User: The target is the phosphocarrier protein HPr from Alphaproteobacteria: MIVTRNVLITNRRGLHARASAKFVTLATQQPLTVQVAKGGSTVTGTSIMGLMMLGAAKGDTITISAQGDGAAAVVDAMCELVEGKFGED

The starting nanobody, numbered sequentially, is: EVQLVESGGGLVQPGRSLTLSCAASGFTISDFDVGWYRQAPGKQRELVAAIVLGLPLYADSVKGRFTISRDNAKNSIYLQMNSLRPEDTALYYCAADYGGDSEDPYWGQGTQVTVSS

Structure prediction before any mutation:
Amino acid sequence: MIVTRNVLITNRRGLHARASAKFVTLATQQPLTVQVAKGGSTVTGTSIMGLMMLGAAKGDTITISAQGDGAAAVVDAMCELVEGKFGED
Amino acid sequence: EVQLVESGGGLVQPGRSLTLSCAASGFTISDFDVGWYRQAPGKQRELVAAIVLGLPLYADSVKGRFTISRDNAKNSIYLQMNSLRPEDTALYYCAADYGGDSEDPYWGQGTQVTVSS
């Protein structure tokens, strides 16, 4: 079962280095592989360099997906991080 | 005054090595993520290597050849570049990023690396 959600980037700097590192830290803790897509590019959610190369900026939409048992909880956790602006204030 | 000053660039033959240095003043680099970027003529600036929250990161094109390091006591950042290739020719910039959403990175002025016969 594949779970996929679109999430809007709302922090000023988008998927900059520190935000990408926080994303990777959480994604590495998940029991399933996380994939992140923007436009025609898909990267693993455990690659800081890959996430930065997506070029996701404020106002862009990224797609977060996971496959397997528990995929909904995994995708929800990753989306909550993004919606919380990676804990940056 | 905040400054990052790169040095160590030059003209070298393919297969040789260079060490780039970046001296920081006006702030303490230990609290910052640090990185090296490069820009070749007609191309977009690309990340070469960084230390982000203590994690070293490398572009695929330089893995195994380049090593980023920092010396907090000397307030300096280094890039060891081995097995240089003509495609490594670029202007290399040092960057320091506090990592907050409200602050942009500090940048140096760049040091030229040219790899040709």

Reply: Every structure and outcome here is computed, and none is measured.

User: The first candidate is D97T+E103D. Binder D97 forms a salt bridge with target R13, and E103 makes a backbone hydrogen bond to it. Is the pair expected to enhance or reduce affinity?

Reply: It is expected to reduce it sharply. No reliable pose emerges, and the starting design remains the template. Losing the salt bridge is a plausible cause, though the two substitutions cannot be separated.

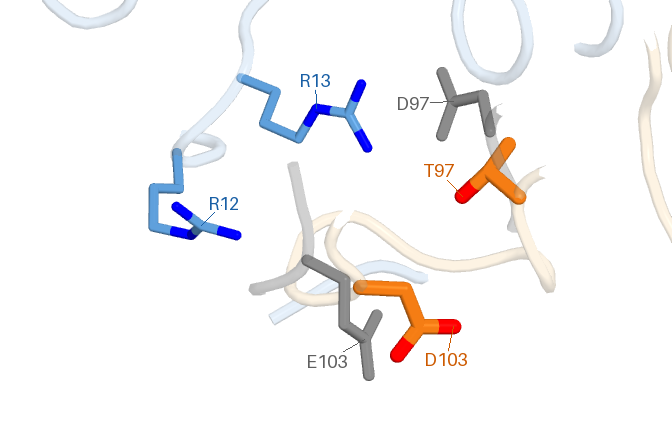
D97T+E103D beside target R12 and R13, with old side chains gray, new ones orange and target residues blue. Throughout, dashed lines are the polar contacts of just the one model drawn; a bond that most other predictions lack is treated as absent in the text.

User: Binder Y98 makes a backbone hydrogen bond to target R18. Any binding benefit from Y98N?

Reply: None. It is a predicted liability, and the binder's placement becomes uncertain. Asparagine could make the same backbone bond, so that contact does not explain the loss.

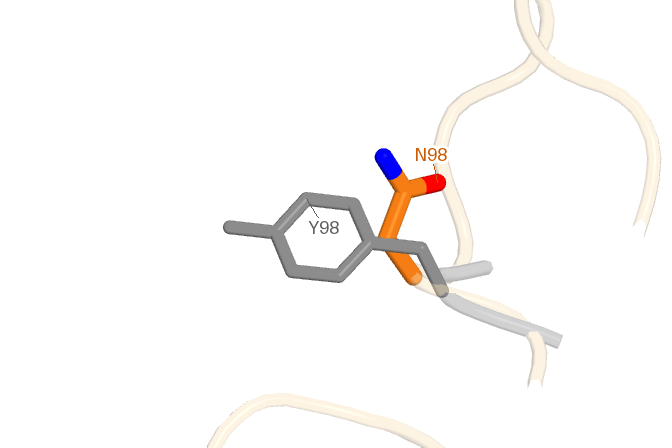
Y98N, with no target residue near enough to draw.

User: Binder D33, in CDR1, forms a salt bridge with target R18. Suppose D33W were introduced. What would happen to binding?

Reply: It would probably weaken. No clear binding mode appears, perhaps because tryptophan adds bulk while removing the charge that complements the arginine.

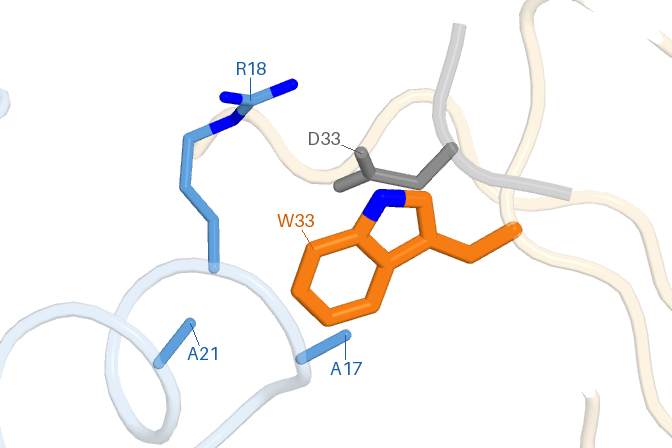
D33W with target A17, R18 and A21.

User: Binder E103 has its backbone bond to target R13, while D104 pairs with target R12. E103D+D104P would impair recognition. True?

Reply: True, recognition is predicted to suffer, and the pose is unresolved. Proline removes a salt-bridging charge and restricts the backbone, either of which could matter, but E103D may also contribute.

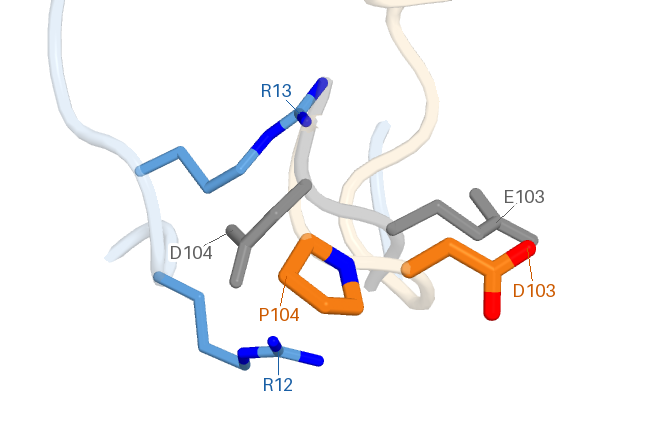
E103D+D104P with target R12 and R13.

User: D33Y+D104Y replaces the aspartates that pair with target R18 and R12, respectively. What's the likely effect?

Reply: Likely a large loss in binding, with no dependable model of the complex. Tyrosine can hydrogen-bond, but as a neutral residue it probably cannot stand in for the acids facing these arginines.

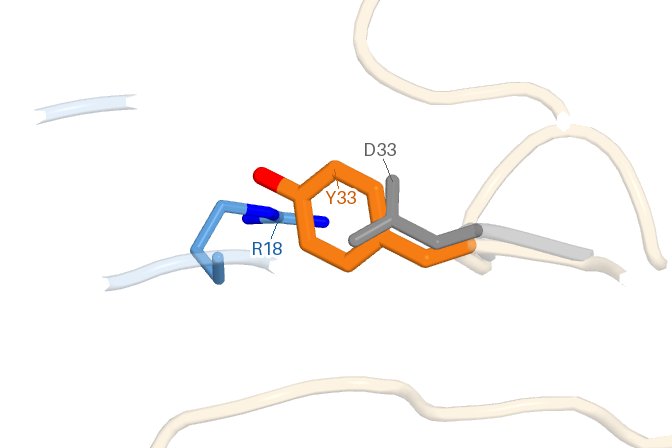
D33Y near target R18, with the variant overlaid on the template's pose.

User: Binder L57 rests against target I48. D101 hydrogen-bonds with target N11, R12 and R13 and lies against E88. Where does L57W+D101Y stand relative to the template?

Reply: Far behind it in predicted binding, and without a settled pose. Both side chains grow, and tyrosine may disrupt the polar network around D101, though neither substitution is tested alone.

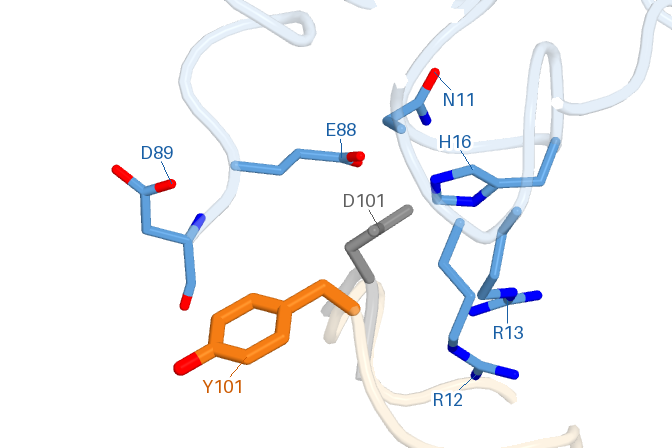
D101Y overlaid on the template's pose, with target N11, R12, R13, H16, E88 and D89.

User: Binder V52, in CDR2, touches target A17. Is V52Q expected to raise or lower affinity?

Reply: It is expected to lower it greatly, and the binder cannot be placed with confidence. Glutamine's polar amide probably suits this small, nonpolar spot on a target helix poorly.

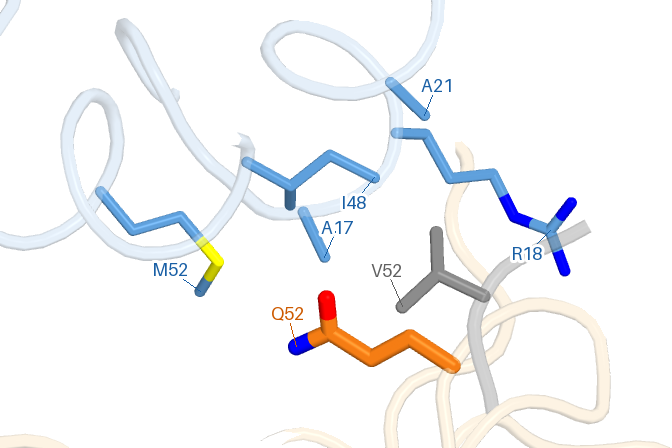
V52Q with target A17, R18, A21, I48 and M52.

User: D33L replaces the binder aspartate paired with target R18. Any binding benefit?

Reply: None. It is predicted to do harm, and no trustworthy pose results. Since leucine and tryptophan both fall short despite their different shapes, the missing negative charge is the likeliest explanation.

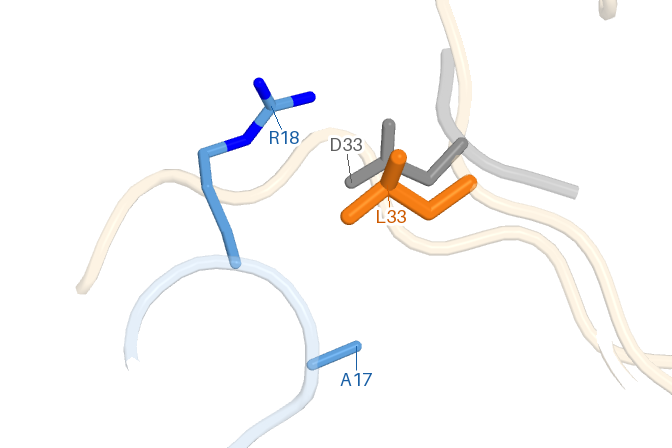
D33L with target A17 and R18.

User: Binder S102 only grazes target R12. If S102L were introduced, what would happen to binding?

Reply: It would probably weaken a great deal, with the complex left ill defined. So faint a contact does not explain that, although this stretch of CDR3 may need a small or polar residue.

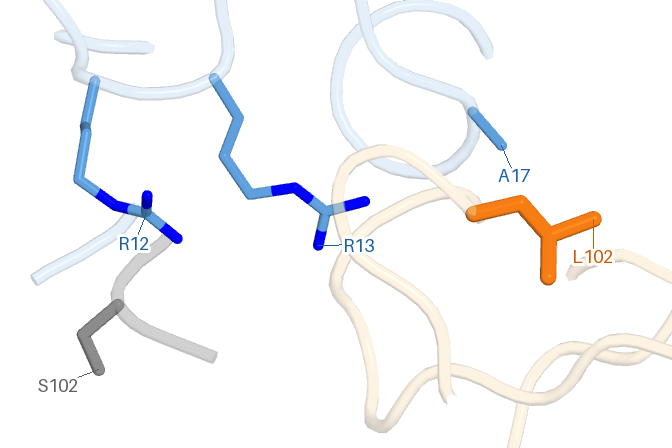
S102L overlaid on the template's pose, with target R12, R13 and A17.

User: Y98F removes the hydroxyl from the binder tyrosine that has a backbone bond to target R18. It would impair recognition. True?

Reply: True, the predicted impairment is severe, and no convincing pose is found. The contacts offer no reason why such a conservative substitution costs so much.

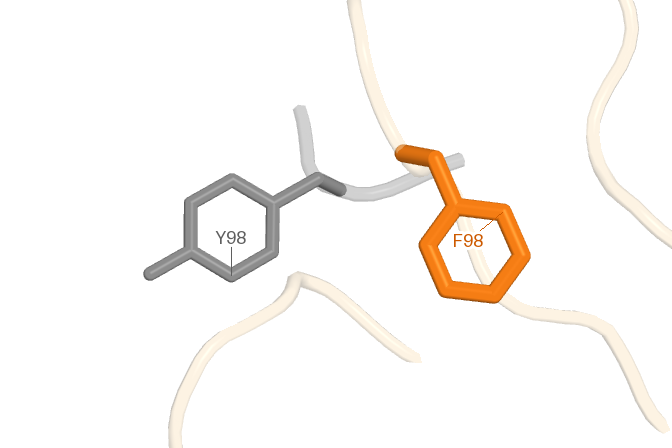
Y98F, with no target residue close enough to show.

User: What's the likely effect of Y98P, at that same backbone contact with target R18?

Reply: Likely a gain in binding, so this candidate becomes the template. P98 only brushes target R18, but binder D33 now packs against that arginine. Given the asparagine and phenylalanine results, the benefit may come from proline holding CDR3 in a favorable shape, more than from removing tyrosine.

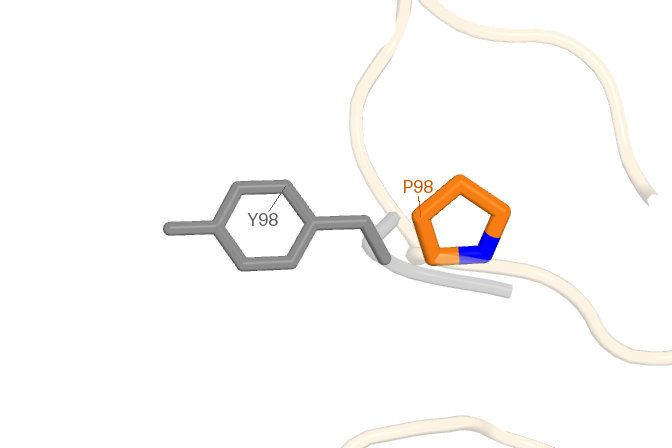
Y98P, with no target residue within drawing range.

User: Binder L57 touches target I48, and E103 has its backbone bond to target R13. Where does L57F+E103D stand relative to the new template?

Reply: Ahead of it in predicted binding, and both substitutions are carried forward. F57 reaches target A21 and V24 as well as I48, while D103 keeps the backbone bond. Elsewhere, binder Q44, L47 and V52 gain packing against target M53, I48 and R18, respectively, while binder D33, L47 and D101 lose packing against target R18, M49 and R13.

The aromatic ring plausibly covers the nonpolar helical surface better than leucine does, but the credit belongs to the pair.

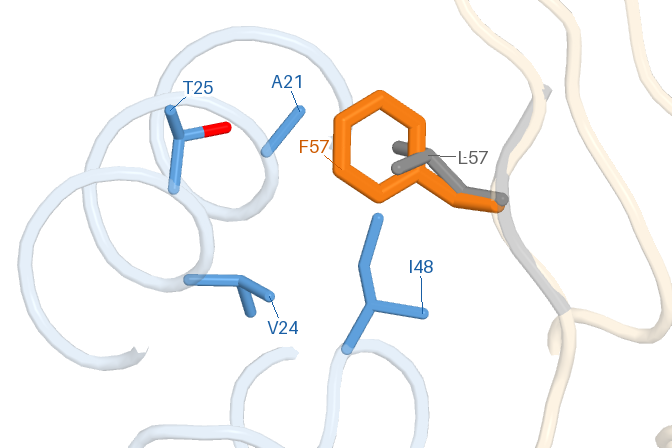
L57F with target A21, V24, T25 and I48, the previous binder overlaid on the new pose.

User: Binder D101 still hydrogen-bonds with target N11, R12 and R13, close to the like charge of target E88. Is D101W expected to enhance or reduce affinity?

Reply: It is expected to reduce it heavily, leaving no credible pose. As may also be true with tyrosine here, a bulky ring probably costs more in fit and hydrogen bonding than it saves in charge repulsion.

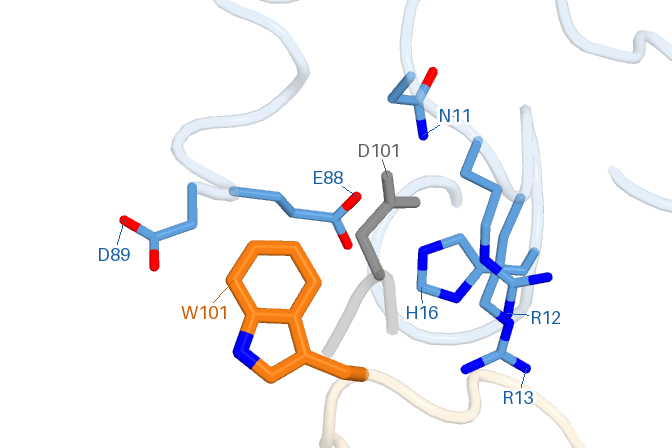
D101W overlaid on the template's pose, with target N11, R12, R13, H16, E88 and D89.

User: Binder A59 sits against target M49. Any binding benefit from A59R?

Reply: None. It is a major predicted liability. R59 still touches target M49, and binder L53 picks up target K22, but binder Q44 and L47 lose target M53 and M52, respectively. The long, charged side chain may push the framework away from this methionine patch.

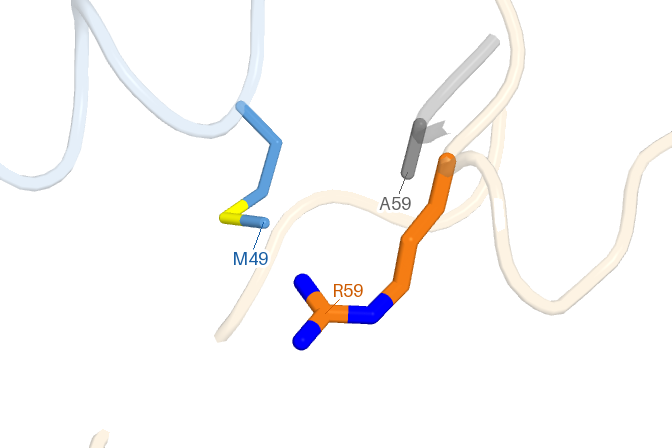
A59R with target M49.

User: In the current template, binder V52 contacts target R18 and A21. Suppose V52I were introduced. What would happen to binding?

Reply: It would likely improve, and the substitution joins the template. I52 keeps both contacts and adds target A17. A slightly larger nonpolar side chain seems to fill the space against the helix, which also fits the poor result with polar glutamine.

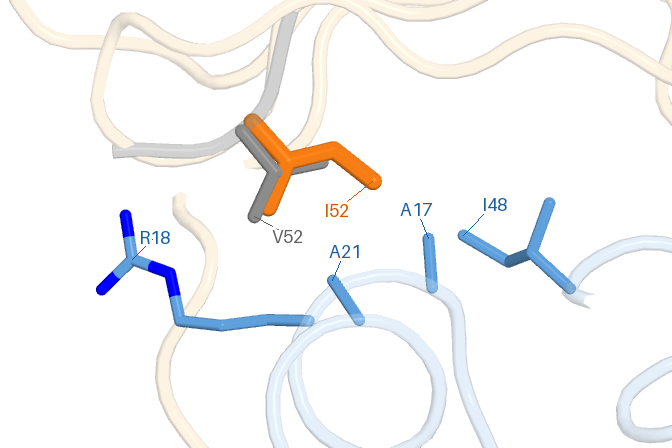
V52I with target A17, R18, A21 and I48.

User: Binder G100 makes a backbone hydrogen bond to target R13. G100T would impair recognition. True?

Reply: True, and the predicted loss is large. The bond survives, but packing shifts. Binder Q44, E46 and L47 lose target M53, M49 and I48, respectively, while binder D33 gains packing against target R18, and binder L47 and F57 against target M49. Glycine may allow a loop shape that branched threonine resists, though the contacts alone do not settle this.

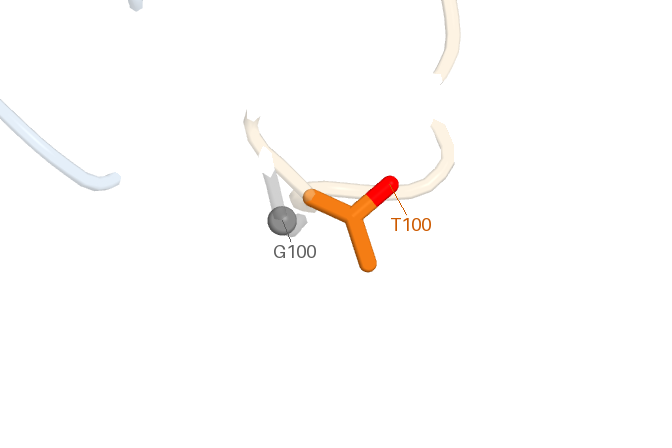
G100T, with no target residue near enough to include.

User: Binder D97 forms a salt bridge with target R13. What's the likely effect of D97Y?

Reply: Likely a steep loss in binding, with no well-defined pose. Together with the earlier candidate containing D97T, this suggests that the position needs its negative charge, although tyrosine's bulk may hurt too.

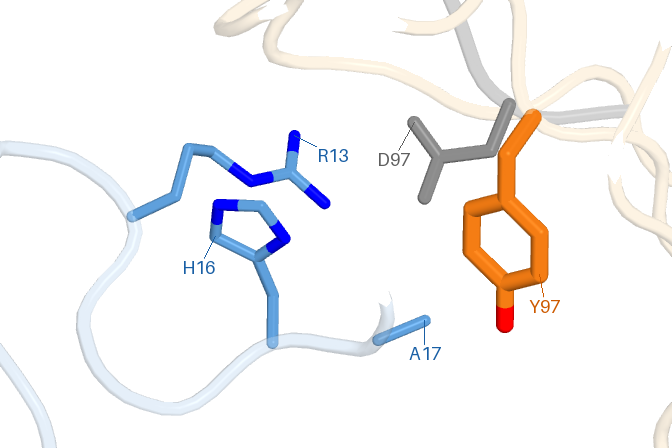
D97Y with target R13, H16 and A17.

User: Which design is best overall?

Reply: The one carrying V52I+L57F+Y98P+E103D. It is predicted to bind far better than the starting design, with moderate confidence in the modelled interface.

Its sequence is: EVQLVESGGGLVQPGRSLTLSCAASGFTISDFDVGWYRQAPGKQRELVAAIILGLPFYADSVKGRFTISRDNAKNSIYLQMNSLRPEDTALYYCAADPGGDSDDPYWGQGTQVTVSS

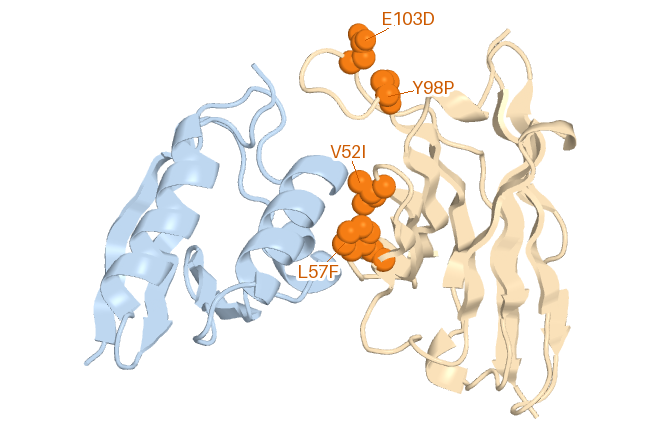
The whole final complex, with the target pale blue, the binder pale orange and the side chains that differ from the start as orange spheres.

User: What does this target want from a binder?

Reply: The predictions favor acidic side chains opposite the target's arginines: binder D33 for R18, D97 for R13, and D104 for R12 and R13. They also favor keeping the compact binder stretch G100, D101 and S102, which hydrogen-bonds along the target loop from N11 to R13. Proline is preferred at binder position 98, perhaps for loop shape, and D103 maintains a backbone bond to target R13.

Against the target's helices, they favor nonpolar side chains of modestly greater size. Binder I52 covers target A17, R18 and A21, and binder F57, tested only alongside D103, covers target A21 and I48. Binder Y37, Q44, E46, L47 and the small A59 meet the target patch of I48, M49, M52 and M53.

The predictions argue against neutralizing the salt-bridging aspartates, enlarging binder positions 100 to 102, or placing glutamine at 52, arginine at 59, or asparagine or phenylalanine at 98.